# Substitutions in a minibinder against glucose-specific enzyme IIA

The target is the glucose-specific phosphotransferase enzyme IIA component from Actinomycetes. Its binding site is a largely hydrophobic surface that includes several histidines and is bordered by charged residues.

Target sequence: MSVAVLAPVSGRVVPLTEVGDPVFAQSIVGPGIAVEPADEATEAVAPVDGVVAALHPHAFVVTSPTGVSVLVHLGIDTVRLKGEGFALHVVKGETVRAGQRLVDWSPPAVRAAGFAAVCPVIALDAAPEALRMARDAGTVSVGAELFSWSGG

Starting minibinder, 71 residues: SRARRVRAVREARERVYRRYRPETPSDRAKIEIIDDALLHRAAAAPDDSDAEPNVRLLEVVGRVYAARRRR

Here is the predicted structure of the unmutated complex.
């Protein structure tokens, strides 16, 4: 069974290897791809249908009904902003639909504060061969498919 | 059981903090978001599911961030 993983923000698709954190860049917690957000990508949305398994101002995990979990991290080291500039629209444990607004934020504000705004989108604990990438370059609109996951 | 699986993940998190001592708020926060997701997965898993894959993932993350400190 395959789950489509949608872009949580619009922007430029970049490989995980270009992300400035080794756990993401080395695919330690799973494979995936990243999005360098457009300035106007101020609403981060759920990448899959499911339950909000983890929720922080700067990062969330949604777990699909089939049991696969997708981690989205908004910027790198952005926990250091202590939630400033991030507004949550859901709570942990809430059921959400793919494309549903979860977090408001500002990519330009993150950059102005001195942090990378790039957003890793990770298929938690997936084998790399379980992903079929819909794209590996170019731009993506919020809600467009980044990859599909034959979960498990 | 669910309770046993959840306890195993919580104990692994404790061991990761004790053994690897993540130094920065950023490293600790990433471990926390991953731990939250793994606890949810452990609680929702079928009856006889094993907690070991979740435990291993937390330990690998802790080890990677510990190795980063030495550079």
């Amino acid at each position: 069974m395959s789950v489509a993983v949608l872009a949580p923000v619009s922007g430029r698709v970049v490989p995980l290897t270009e992300v400035g954190d080794p756990v993401f860049a080395q695919s330690i917690v799973g494979p995936g791809i990243a999005v360098e957000p457009a300035d106007e990508a101020t609403e981060a949305v759920a990448p899959v249908d499911g339950v909000v398994a983890a929720l922080h101002p700067h990062a969330f995990v949604v777990t699909s009904p089939t049991g696969v979990s997708v981690l989205v991290h908004l910027g790198i080291d952005t926990v250091r902003l202590k939630g400033e500039g991030f507004a949550l629209h859901v709570v942990k444990g809430e059921t959400v639909r793919a494309g549903q607004r979860l977090v408001d934020w500002s990519p330009p504000a993150v950059r102005a504060a001195g942090f990378a705004a790039v957003c890793p989108v990770i298929a938690l604990d997936a084998a790399p061969e379980a992903l079929r990438m819909a794209r590996d370059a170019g731009t993506v609109s919020v809600g467009a498919e980044l990859f599909s996951w034959s979960g498990g | 059981s669910r309770a046993r699986r959840v306890r195993a993940v919580r104990e692994a998190r404790e061991r990761v903090y004790r053994r690897y001592r993540p130094e920065t708020p950023s490293d600790r926060a990433k471990i926390e978001i991953i731990d939250d997701a793994l606890l949810h997965r452990a609680a929702a898993a079928p009856d006889d599911s094993d907690a070991e894959p979740n435990v291993r993932l937390l330990e690998v993350v802790g080890r990677v961030y510990a190795a980063r400190r030495r550079r």

All structures here are computed, so every effect on binding is a prediction rather than a measurement. Each design makes substitutions in the incumbent, the best binder so far.

## Asp36Glu

Problem: Binder Asp36, in helix 2, touches target Ala54, hydrogen-bonds to His56 and forms a salt bridge with Lys92. Is the Asp36Glu variant predicted to bind more strongly?

Solution: Yes, and it becomes the incumbent. Glutamate keeps those contacts and also rests against target His56, probably because it carries the same charge with more reach.

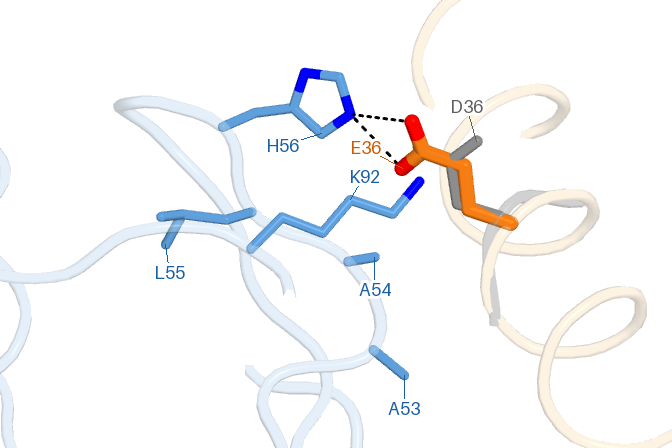
Asp36Glu near target Ala54, His56 and Lys92, with the old side chain gray, the new one orange and target residues blue. Only one of the repeated predictions is pictured each time, with dashes for its possible hydrogen bonds; the discussion ignores those that don't recur across predictions.

## Val60Ala + Val61Ile

Problem: In helix 3, binder Val60 meets target Ile28, and binder Val61 meets target Val23. What's the predicted effect of Val60Ala + Val61Ile?

Solution: Positive, and both carry forward. Ala60 only grazes target Ile28, but Ile61 spans target Val23 and Val29. Wider hydrophobic coverage may explain the gain, though neither substitution is tested alone.

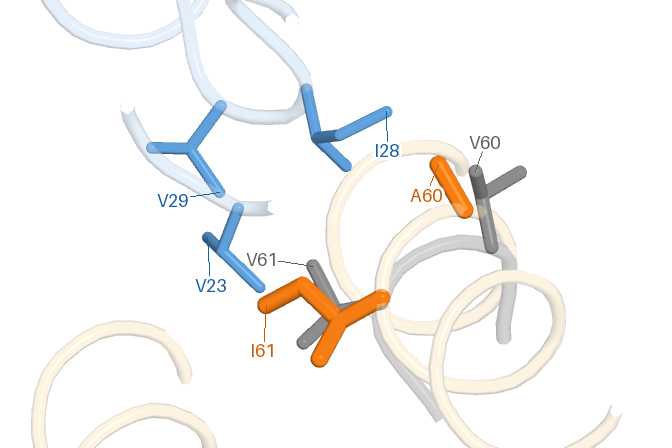
Val60Ala + Val61Ile beside target Val23, Ile28 and Val29.

## Arg56Lys

Problem: Binder Arg56, in helix 3, forms a salt bridge with target Asp125. Any binding penalty from Arg56Lys?

Solution: Yes, a predicted penalty, so the incumbent stays. Lysine keeps the charge but makes no lasting target contact, suggesting that the bridge needs arginine's longer reach and broader tip.

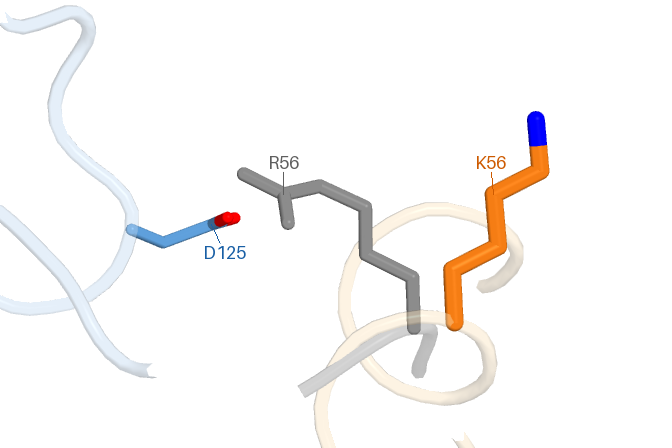
Arg56Lys beside target Asp125.

## Pro25Ile + Ala37Tyr

Problem: In helix 2, binder Pro25 brushes target Val79 and Arg80, while binder Ala37 sits against target Val61. Is the Pro25Ile + Ala37Tyr variant a stronger binder?

Solution: No, it is predicted to be far weaker and is dropped. No reliable bound structure emerges. Tyrosine may crowd the target's strands, or losing proline may disturb the helix's start.

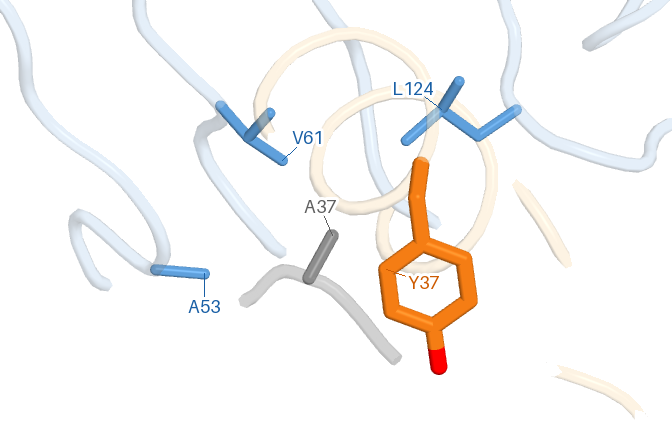
Ala37Tyr laid onto the incumbent's pose, near target Ala53, Val61 and Leu124.

## Ala43Glu + Val64Ile

Problem: Binder Ala43, in helix 2, has no consistent target contact; Val64, in helix 3, touches target Pro22 and Ile28. What's the predicted effect of Ala43Glu + Val64Ile?

Solution: Negative, so neither is kept. Glu43 finds no partner and Ile64 adds none. Elsewhere, binder Glu36 loses its bridge to target Lys92, and binder Asn54 its hydrogen bond to target Asp125. The contacts do not reveal which substitution is responsible.

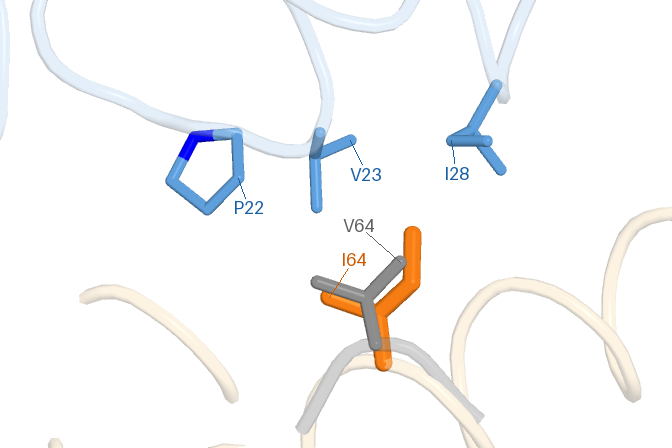
Val64Ile beside target Pro22, Val23 and Ile28.

## Ala29Asp + Ala37Leu

Problem: In helix 2, binder Ala29 and Ala37 touch target Val79 and Val61, respectively. Any binding penalty from Ala29Asp + Ala37Leu?

Solution: None; it's a predicted bonus, and this becomes the incumbent. Asp29 adds hydrogen bonds to target His58 and His73, while Leu37 extends to target Ser69. A carboxylate facing histidines and fuller packing on the strands could both contribute.

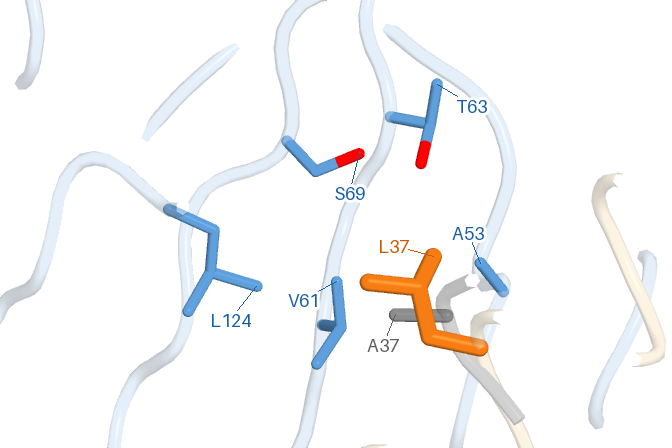
Ala37Leu among target Val61, Ser69 and Leu124.

## Glu36Ile + His40Met

Problem: Binder Glu36 bonds with target His56, Lys92 and the Leu55 backbone; His40, one helical turn along, touches target Ala53. Is the Glu36Ile + His40Met variant a stronger binder?

Solution: No, its computed binding is far weaker, and the incumbent stands. The binder cannot be placed with confidence. Isoleucine's inability to make glutamate's polar bonds is a plausible cause, though Met40 may contribute.

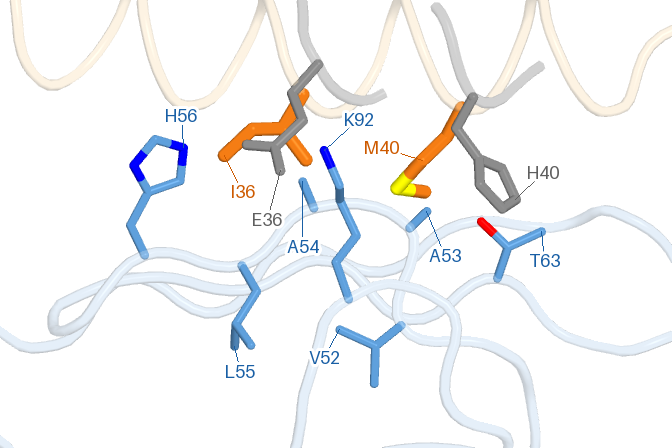
Glu36Ile + His40Met laid onto the incumbent's pose, near target Ala53, His56 and Lys92.

## His40Val + Leu57His

Problem: Binder His40 touches target Ala53, and binder Leu57, in helix 3, lies against target Val29 and Asp125. What's the predicted effect of His40Val + Leu57His?

Solution: Strongly negative; both are discarded. The bound arrangement is uncertain. Polar histidine may suit target Val29 poorly, and valine, which branches near the backbone, may destabilize helix 2.

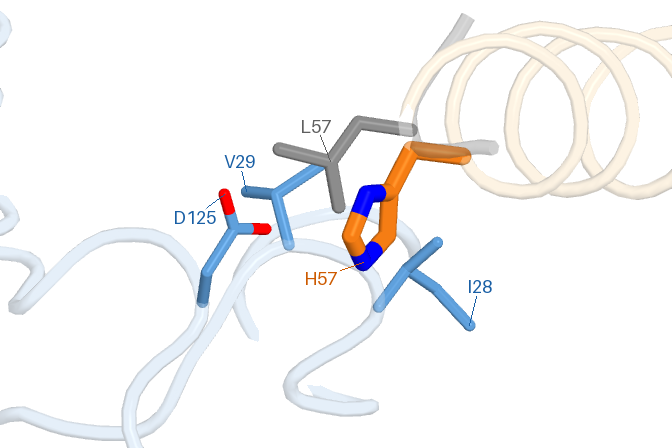
Leu57His near target Ile28, Val29 and Asp125.

## Pro25Tyr

Problem: Binder Pro25, early in helix 2, now rests on target Arg80. Any binding penalty from Pro25Tyr?

Solution: Yes, a large predicted penalty, so proline stays. Tyrosine makes no stable target contact. That loss hardly explains so large an effect; proline's rigidity may help set the helix's start.

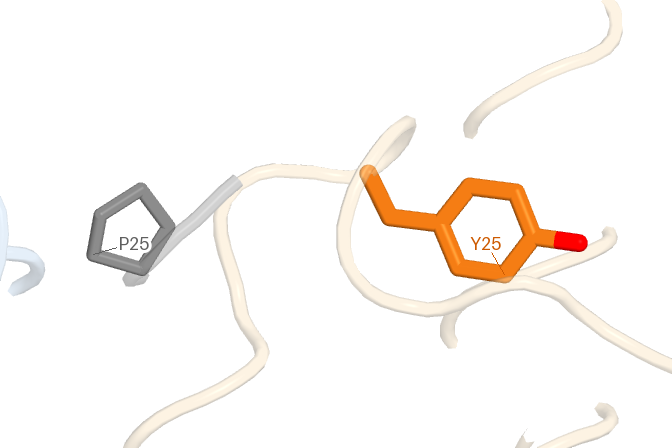
Pro25Tyr, with the old binder laid onto the new pose and no target residue near enough to draw.

## Asp29Ala + Leu37Met

Problem: Binder Asp29 hydrogen-bonds to target His58 and His73, and binder Leu37 touches target Val61 and Ser69. Is the Asp29Ala + Leu37Met variant a stronger binder?

Solution: No, it is predicted to bind about as well, and the incumbent remains. Ala29 gives up the histidine bonds, while Met37 adds contact with target Leu124. A loss and a gain may be cancelling.

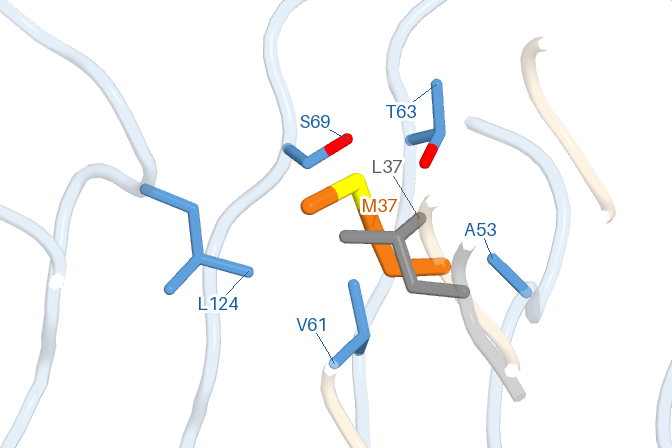
Leu37Met among target Val61, Ser69 and Leu124.

## Asp29Tyr

Problem: Binder Asp29 sits against target Val79 while bonding to His58 and His73. What's the predicted effect of Asp29Tyr?

Solution: Strongly negative, so aspartate stays. No convincing complex forms in the model. The aromatic ring is probably too bulky for this spot, and it lacks aspartate's charge.

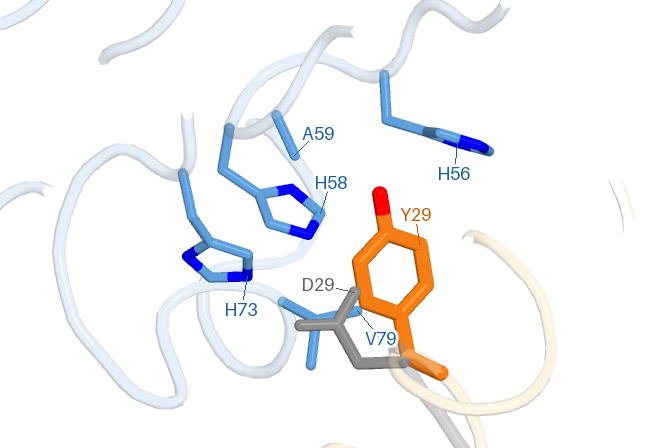
Asp29Tyr near target His58, His73 and Val79.

## Leu37Met

Problem: Binder Leu37 lies on the target's strands at Val61 and Ser69. Any binding penalty from Leu37Met alone?

Solution: None; it's a predicted bonus, giving a new incumbent. Methionine keeps both contacts and reaches target Leu124, probably through its longer, flexible chain. This design differs from Asp29Ala + Leu37Met only at position 29, so the comparison also favors aspartate over alanine.

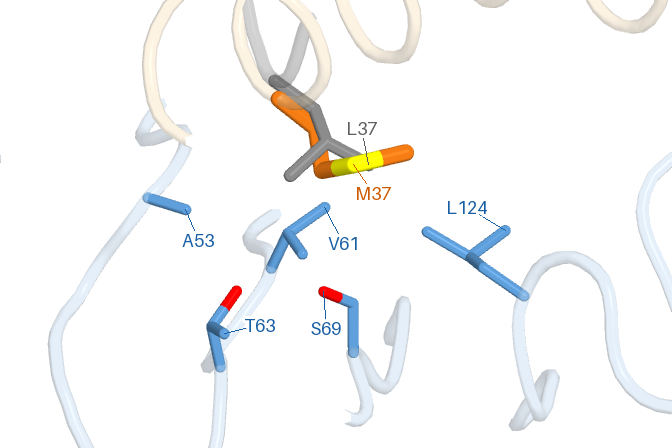
Leu37Met beside target Val61, Ser69 and Leu124.

## Glu36Arg + Ile61Arg

Problem: Binder Glu36 pairs with target Lys92, and binder Ile61 covers target Val23 and Val29. Is the Glu36Arg + Ile61Arg variant a stronger binder?

Solution: No, it is expected to be far weaker and is set aside. Its placement is unreliable. Either arginine could be responsible: one would face a like charge, the other a hydrophobic patch.

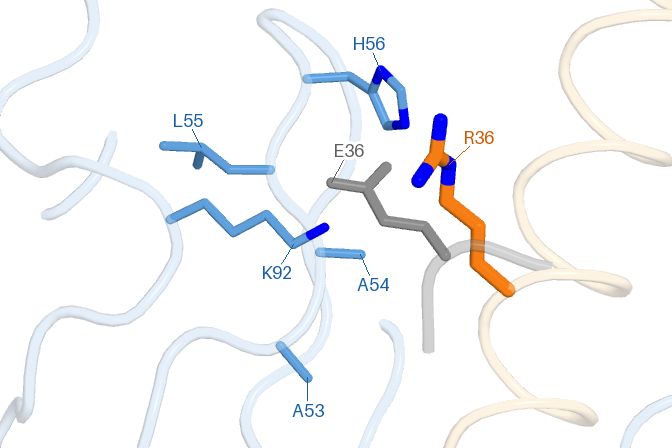
Glu36Arg near target Ala54, His56 and Lys92.

## Glu36Leu + Tyr65Leu

Problem: Binder Glu36 bonds with target Leu55, His56 and Lys92. Binder Tyr65, in helix 3, hydrogen-bonds to target Asp21 and covers Pro22 and Val23. What's the predicted effect of Glu36Leu + Tyr65Leu?

Solution: Strongly negative, leaving the incumbent in place. No dependable binding position is found. Leucine's side chain cannot replace the polar bonds at either site, which likely matters, though the two effects cannot be separated.

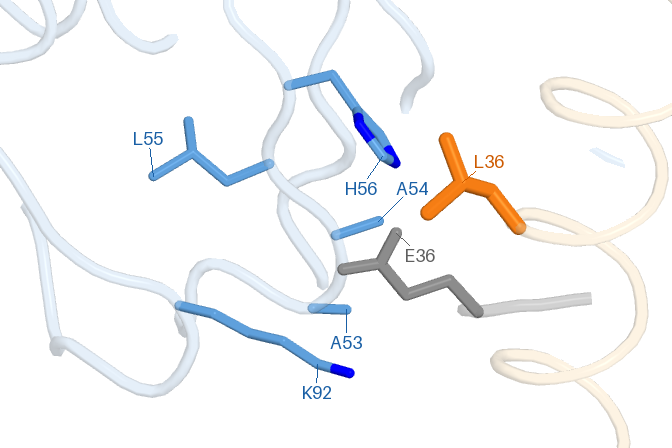
Glu36Leu near target Leu55, His56 and Lys92.

## Asp29His + Lys30Tyr

Problem: Binder Asp29 bonds to target His58 and His73. Its neighbor Lys30 forms a salt bridge with target Asp21 and touches Val23 and Phe24. Any binding penalty from Asp29His + Lys30Tyr?

Solution: Yes, a large predicted penalty; neither is kept. Both rings hydrogen-bond to the old partners, but the salt bridge disappears, as does binder Ser26's bond to target Arg80. Lost charges or added bulk may outweigh the preserved bonds.

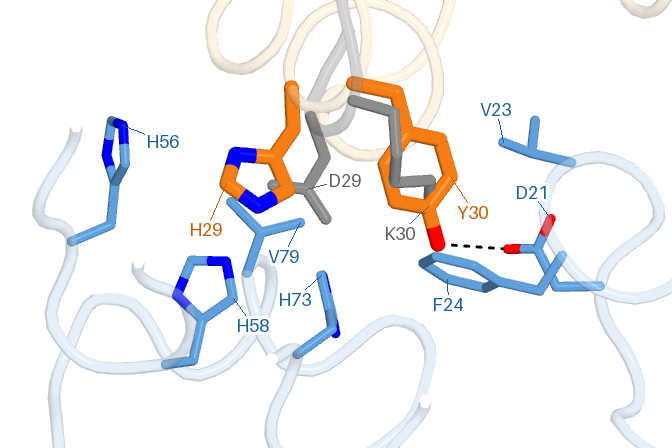
Asp29His + Lys30Tyr among target Asp21, Phe24, His58 and His73.

## Asp29Glu

Problem: Binder Asp29 reaches target His58 and His73 with a short acidic side chain. Is the Asp29Glu variant a stronger binder?

Solution: No, its modelled binding is far weaker, and aspartate remains. Glutamate still bonds to both histidines, but binder Ser26 loses its bond to target Arg80, and binder Tyr65 its packing against target Asp21 and Pro22. The extra length may nudge the binder out of position.

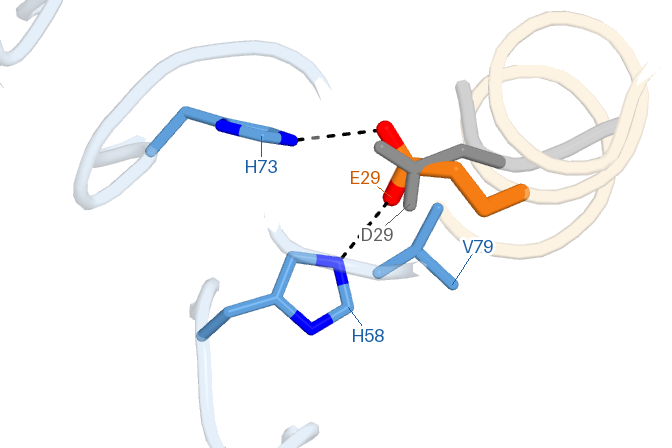
Asp29Glu beside target His58, His73 and Val79.

## His40Tyr + Tyr65Ile

Problem: Binder His40 touches target Val51 and Ala53, while binder Tyr65 engages target Asp21, Pro22 and Val23. What's the predicted effect of His40Tyr + Tyr65Ile?

Solution: Neutral, so the incumbent holds. Tyr40 adds contact with target Thr63, while Ile65 has no steady partner. A gain at one position may offset a loss at the other.

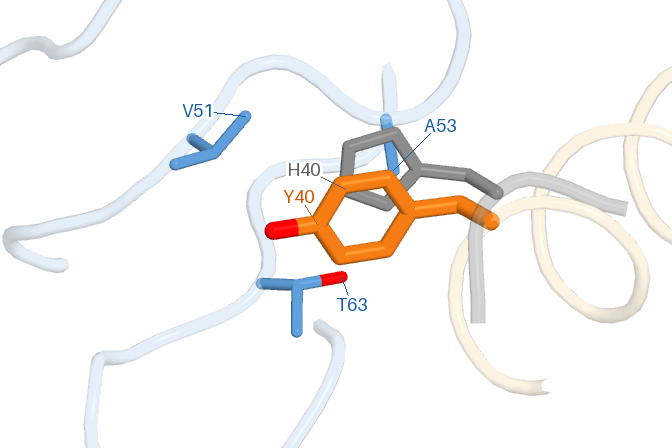
His40Tyr beside target Val51, Ala53 and Thr63.

## What the target wants from a binder

The best design carries Ala29Asp + Asp36Glu + Ala37Met + Val60Ala + Val61Ile and is predicted to bind far better than the start.

Final sequence: SRARRVRAVREARERVYRRYRPETPSDRDKIEIIDEMLLHRAAAAPDDSDAEPNVRLLEAIGRVYAARRRR

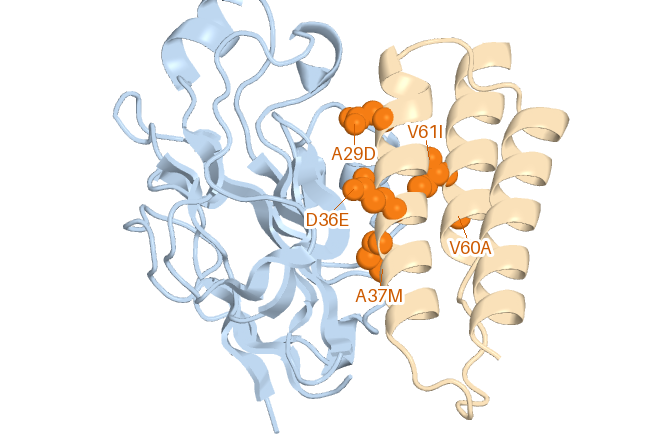
The final complex, with the target pale blue, the binder pale orange and side chains that differ from the start as orange spheres.

On binder helix 2, the predictions favor acids of particular lengths: aspartate at 29 for target His58 and His73, and glutamate at 36 for target His56 and Lys92. They also favor proline at 25 and flexible methionine at 37, against target Val61 and Leu124. Binder Lys30 supplies a salt bridge to target Asp21, though it is never varied alone.

On helix 3, they favor arginine at 56 for target Asp125. Paired substitutions suggest keeping 57 and 61 hydrophobic over target Val23 and Val29. Binder Tyr65 can give way to isoleucine at no clear predicted cost, at least alongside Tyr40.

The predictions argue against anything larger than aspartate at 29 and, from paired substitutions only, against nonpolar or positive residues at 36 and tyrosine at 37. Even when charge is preserved, side-chain length has to suit the site.